# Editing a minibinder against a TIGR02444 family protein

The target is a TIGR02444 family protein from a Pseudomonadota bacterium.

Target sequence: MNELPAHPFWGWSLEIYGRPGVEETLLDLQDRLGLDVNLLLFACWTGATGRGRLAGGEWTRLIDGTADWRANVVEPLRAIRRHLKDLGDKPGATALYETIKALELEAEHAAQLAIACMATDIGESDVAAAIQIADASANLEGCIAAAGLSLSDGDRALLISLARGCCGCPQA

Starting binder sequence: MKSARELLEEAAESGSASAAKRMLFREPDLFREAKRQILADGEEGEREMERLMDLFLEALKKEGWSEKSLDATRYYAKSLV

All structures and outcomes here are computed predictions, and none has been measured.

## Helices 2 and 5

The first step combines K21L and F25L in binder helix 2 with D71E and A72V in helix 5. Lys21 touches target Glu15, Phe25 covers target Gly11, Leu14 and Glu15, Asp71 forms a salt bridge with target Lys101, and Ala72 grazes target Leu14 and Leu105. There is reason to expect that these edits make binding much weaker. No reliable complex emerges, and no single edit can be blamed. The starting design remains the current lead.

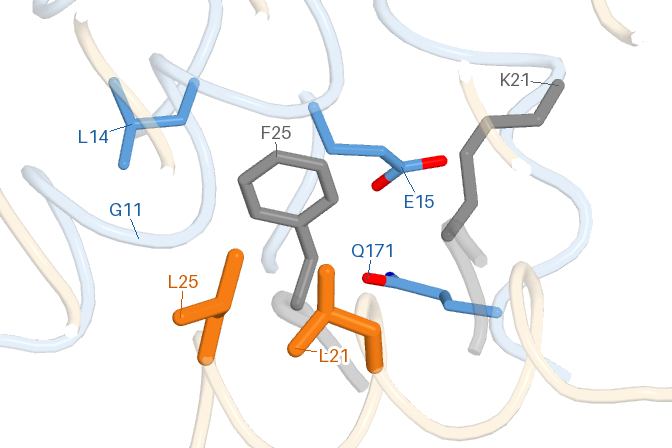
F25L and K21L, with old side chains in gray, new ones in orange, and target Gly11, Leu14 and Glu15 in blue. Only one of the repeated predictions is pictured each time, with dashes for its possible hydrogen bonds; only those that persist from model to model count as bonds in the text.

Y76L replaces a helix 5 tyrosine lying against target Trp10, Gly11 and Leu14. What it does, basically, is reduce predicted binding, so it is dropped. Leucine keeps only the Leu14 contact, probably because it is too short to reach Trp10.

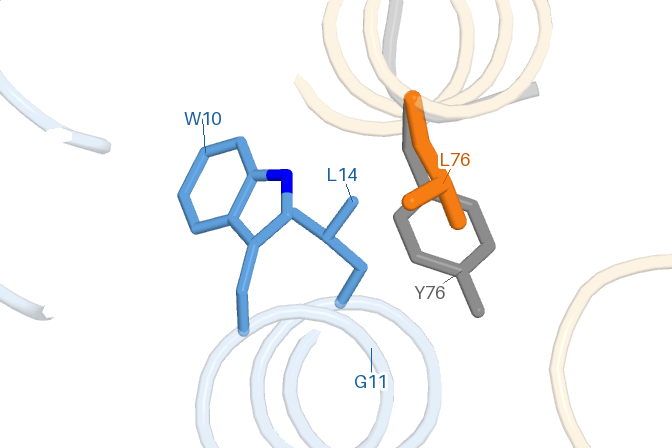
Y76L beside target Trp10, Gly11 and Leu14.

A72K lengthens the alanine that grazes target Leu14 and Leu105. Once it is in the sequence, affinity is expected to stay about the same. Lysine rests against both leucines, apparently to little benefit, and is not kept.

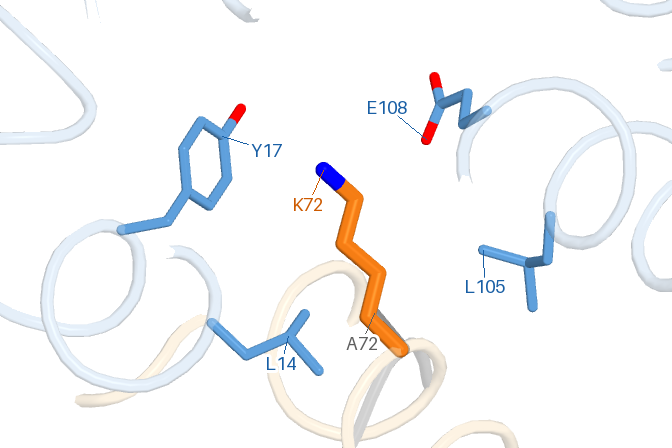
A72K among target Leu14, Tyr17, Leu105 and Glu108.

The next step joins F25Y, R26Y, E63Q and D71E. Phe25 covers the patch around target Leu14, Arg26 and Asp71 pair with target Glu15 and Lys101 respectively, and Glu63 in helix 4 has no stable contact. Set against the current lead, this variant is predicted to bind far more weakly and is discarded. It cannot be placed reliably on the target. Disturbing two salt bridges at once may contribute.

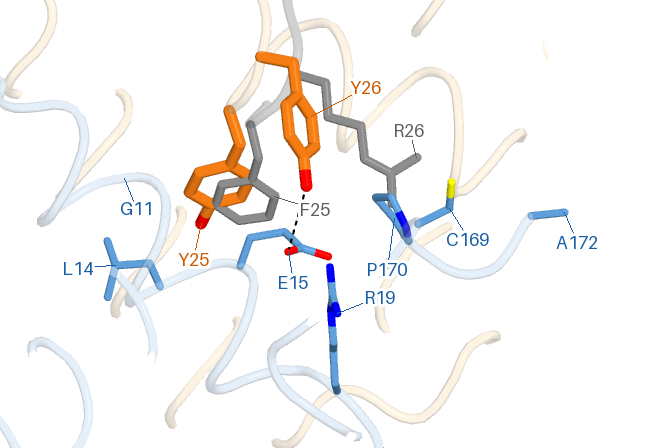
F25Y and R26Y near target Gly11, Leu14, Glu15 and Arg19.

R22E reverses the charge of a helix 2 residue with no lasting target contact. The prediction marks it as probably neutral. Glutamate finds no partner either, which may explain the indifference, and Arg22 stays.

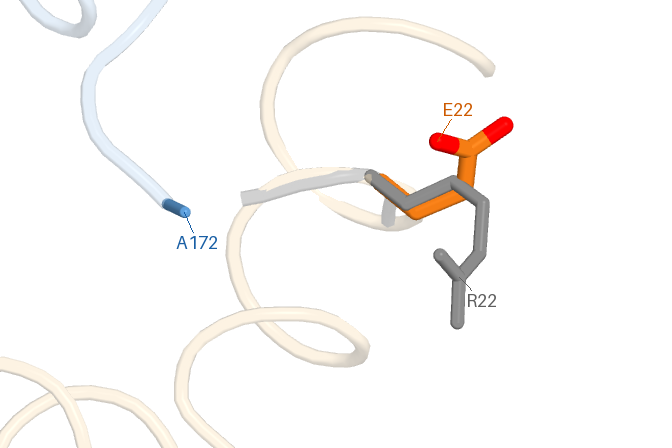
R22E with target Ala172.

## Helix 5 and the loop before it

W65F changes a loop tryptophan that touches target Glu15 and Gly18 and hydrogen-bonds to the Gly18 backbone. The predicted verdict on binding is steady, and the current lead stands. Phenylalanine only rests on Gly18, and binder Tyr75 loses its hydrogen bond to target His109, suggesting that neither bond is essential here.

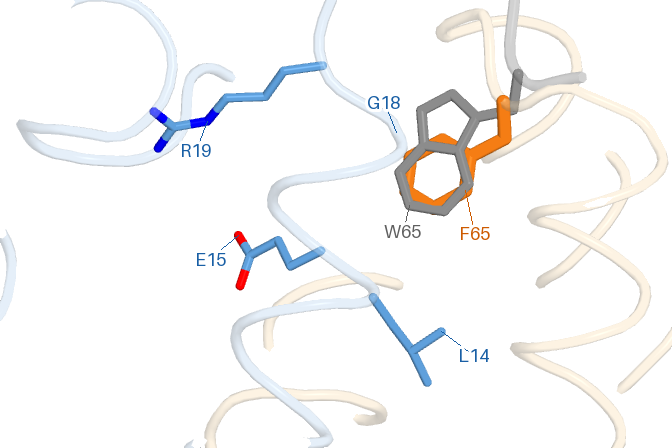
W65F beside target Leu14, Glu15 and Gly18.

Y75K replaces a helix 5 tyrosine that nestles among target Trp10, Leu105, Glu106 and His109, hydrogen-bonding to the last. There is reason to expect much weaker binding, so Tyr75 stays. Lysine still touches the first three, bonds to His109 and adds a salt bridge to Glu106, while binder Trp65 trades its Gly18 bond for contact with target Leu14. A flexible, charged chain probably fills this site less well than a ring.

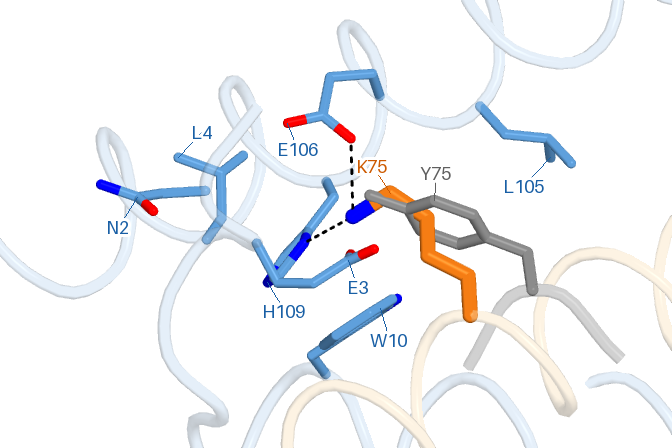
Y75K among target Trp10, Leu105, Glu106 and His109.

R26Q, Y75P, Y76W and V81T come together. Arg26 pairs with target Glu15, both tyrosines touch target Trp10, and the terminal Val81 has no regular partner. Set against the current lead, the variant is a far weaker binder in the prediction and is dropped. No dependable bound arrangement appears. Proline may distort helix 5, but its effect is not isolated.

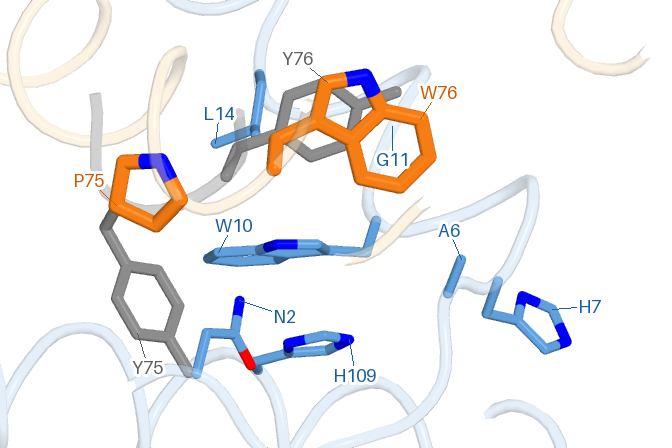
Y76W and Y75P near target Trp10, Gly11, Leu14 and His109.

S66L swaps out the loop serine that hydrogen-bonds to target Glu23. What it does is sharply reduce modelled binding, so serine stays. Leucine touches Glu23 but cannot donate a side-chain hydrogen bond, probably leaving the carboxylate against a greasy surface.

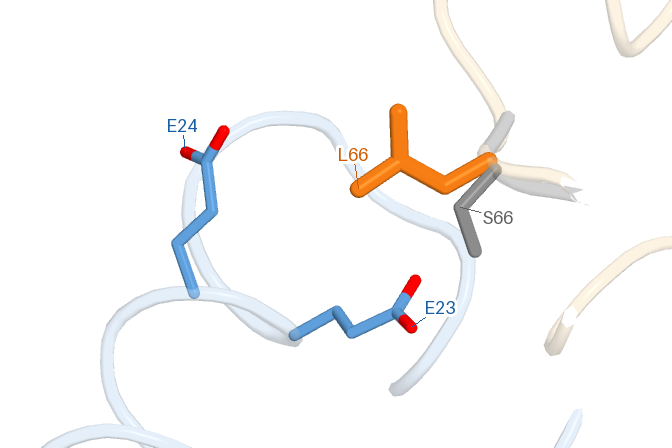
S66L beside target Glu23 and Glu24.

## Around target Trp10 and Leu14

F25K puts a charge where the helix 2 ring covers target Gly11, Leu14 and Glu15. Once it is in the sequence, predicted affinity is far lower, and the edit is set aside. The complex becomes uncertain. Although lysine could in principle pair with Glu15, this patch seems to need a broad hydrophobic face.

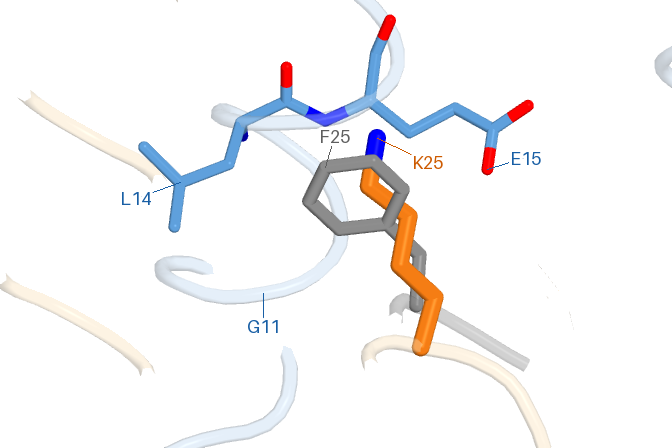
F25K with target Gly11, Leu14 and Glu15.

Y76R changes the tyrosine on target Trp10, Gly11 and Leu14. Set against the current lead, this variant is a stronger predicted binder and takes its place. Arginine touches Trp10 and Leu14, although binder Tyr75 loses its bond to target His109. Reaching Trp10 may distinguish arginine from leucine, but the contacts do not explain its advantage over tyrosine.

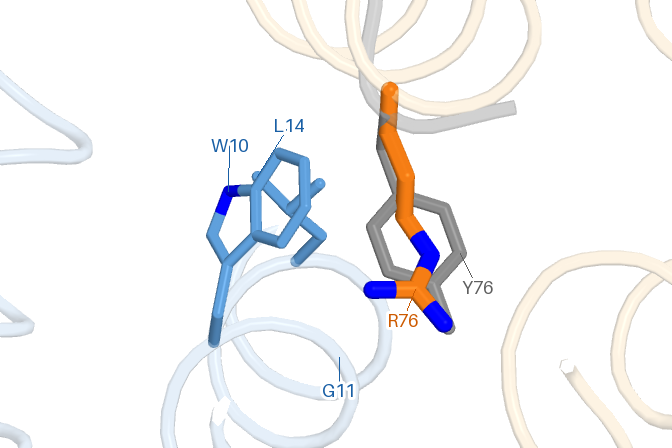
Y76R against target Trp10, Gly11 and Leu14.

## The binder's C-terminal region

V81N alters the terminal valine, which in the current lead touches target Glu3. The prediction reads as probably a better binder, and the edit is carried forward. Asparagine holds no lasting contact. Binder Tyr75 regains its bond to target His109, while binder Lys21 leaves target Glu15. The benefit may be indirect, perhaps because a polar residue suits an exposed chain end.

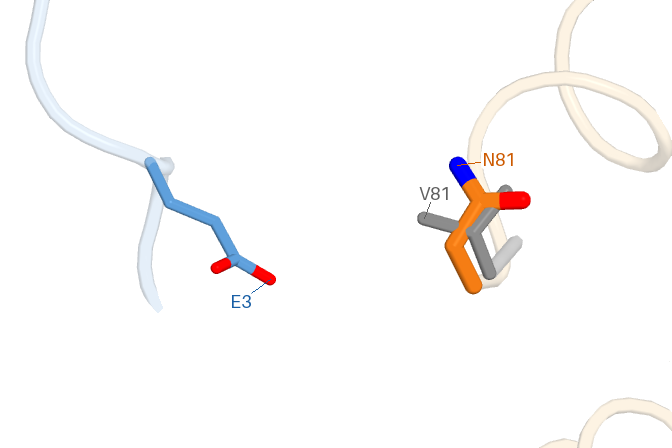
V81N with target Glu3.

Y75F removes the hydroxyl from the tyrosine bonded to target His109. The computed verdict is much worsened binding, so Tyr75 remains. The ring keeps target Trp10, Leu105 and Glu106 but loses His109 entirely, and binder Ser79 now touches Trp10. Since earlier steps lose the hydrogen bond harmlessly, and lysine keeps it yet fares badly, the site may need tyrosine's whole shape, including its fit against His109.

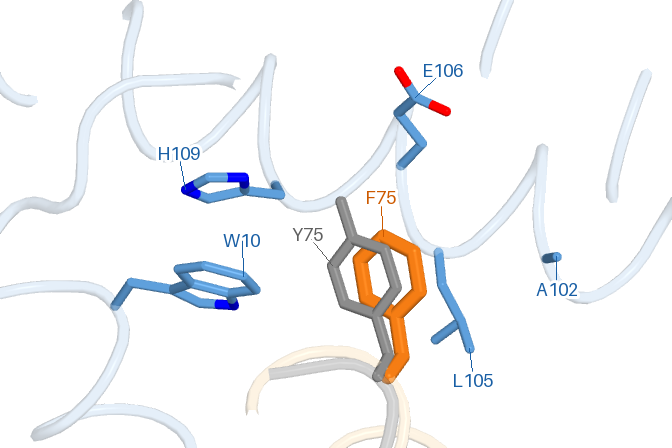
Y75F among target Trp10, Leu105, Glu106 and His109.

## Across both helices and the loop

The next step combines S18E, R26K, Y75R and R76L. Ser18 in helix 2 bonds to the backbone of target Ala172, Arg26 meets target Glu15 and Pro170, and Tyr75 and Arg76 share target Trp10. What the set does is greatly reduce expected binding, and it is discarded. No trustworthy complex is available to inspect, though earlier steps make the edits at 75 and 76 plausible causes.

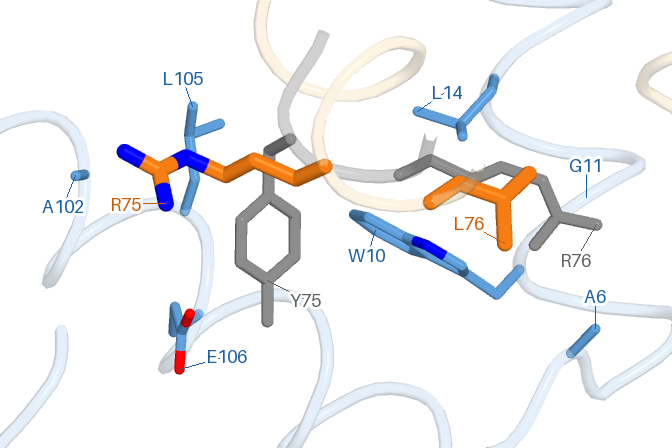
Y75R and R76L near target Trp10, Leu14, Leu105 and Glu106.

W65F, K68R, S69A and A72K change the loop and helix 5. Trp65 sits on target Glu15 and Gly18. In the current lead, Lys68 and Ser69 only skim the area around target Tyr17 and Glu23, and Ala72 skims target Leu14 and Leu105. Once these edits are in, predicted affinity is higher, and all four are kept.

Phe65 rests on Gly18, while Arg68, Ala69 and Lys72 all meet Tyr17. Arg68 forms salt bridges with target Glu104 and Glu108, despite the like charge of target Arg81 nearby. Lys72 touches Leu14 and also pairs with Glu108, and binder Lys21 returns to Glu15. The new charge pairs plausibly help, but no edit earns individual credit, and W65F and A72K were each about neutral alone in the starting design.

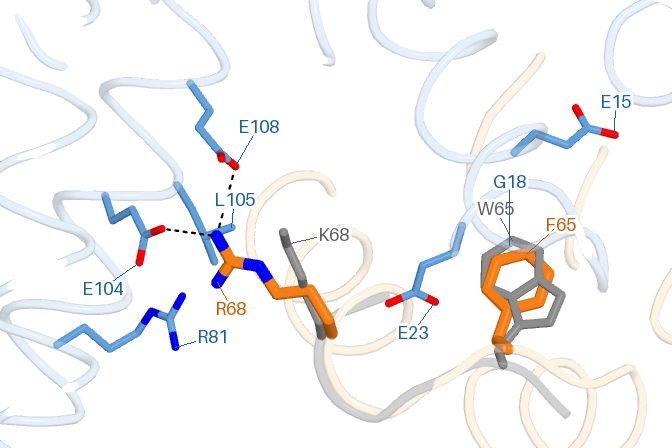
K68R and W65F with target Gly18, Arg81, Glu104 and Glu108.

F25L shrinks the helix 2 residue now lying on target Leu14 and Glu15. Set against the current lead, the variant is predicted to bind more weakly and is not kept. Leucine retains both contacts, and binder Pro28 gains one with target Ala6, so the contacts alone do not explain the loss. The flat ring may simply fit better.

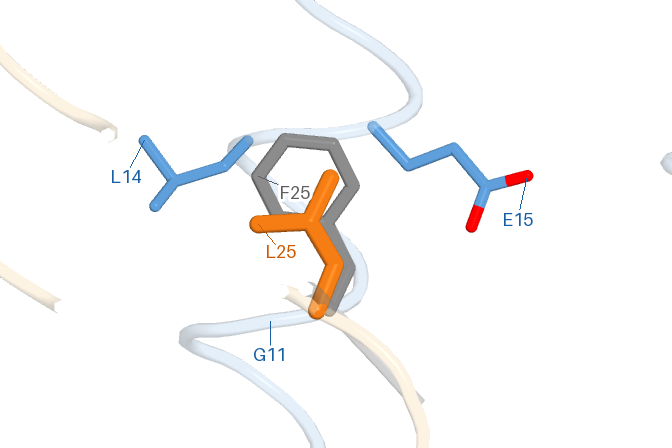
F25L beside target Gly11, Leu14 and Glu15.

## What this target wants from a binder

The best design carries W65F, K68R, S69A, A72K, Y76R and V81N. It is predicted to bind far better than the start, with a confidently modelled interface.

Final binder sequence: MKSARELLEEAAESGSASAAKRMLFREPDLFREAKRQILADGEEGEREMERLMDLFLEALKKEGFSERALDKTRYRAKSLN

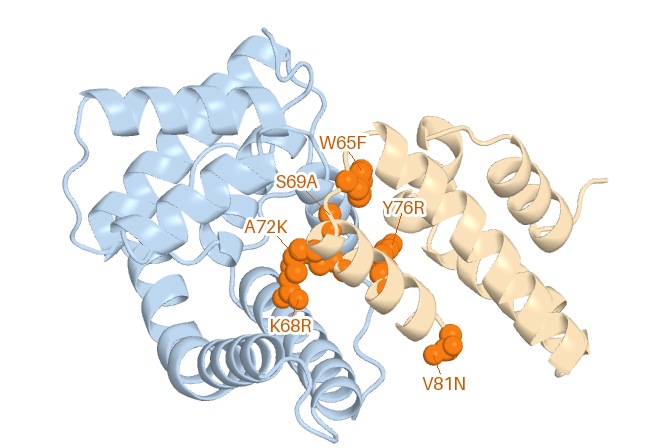
The final complex, with the target in pale blue, the binder in pale orange, and side chains that differ from the start as orange spheres.

The predictions favor phenylalanine at binder position 25 over target Leu14 and Glu15, tyrosine at 75 between target Trp10 and His109, and a small hydrogen-bond donor, serine, at 66 facing target Glu23. At 76 they favor a side chain that reaches both Trp10 and Leu14, with arginine the best tried.

They also favor Arg68 and Lys72 toward the acidic patch of target Glu104 and Glu108, as a package with Phe65 and Ala69, and asparagine over valine at 81. Binder Arg26 and Asp71 keep their salt bridges to target Glu15 and Lys101, though neither is tested alone.

The substitutions to avoid, by these predictions, are leucine at 25, 66 or 76, lysine at 25 or 75, and even the seemingly conservative phenylalanine at 75.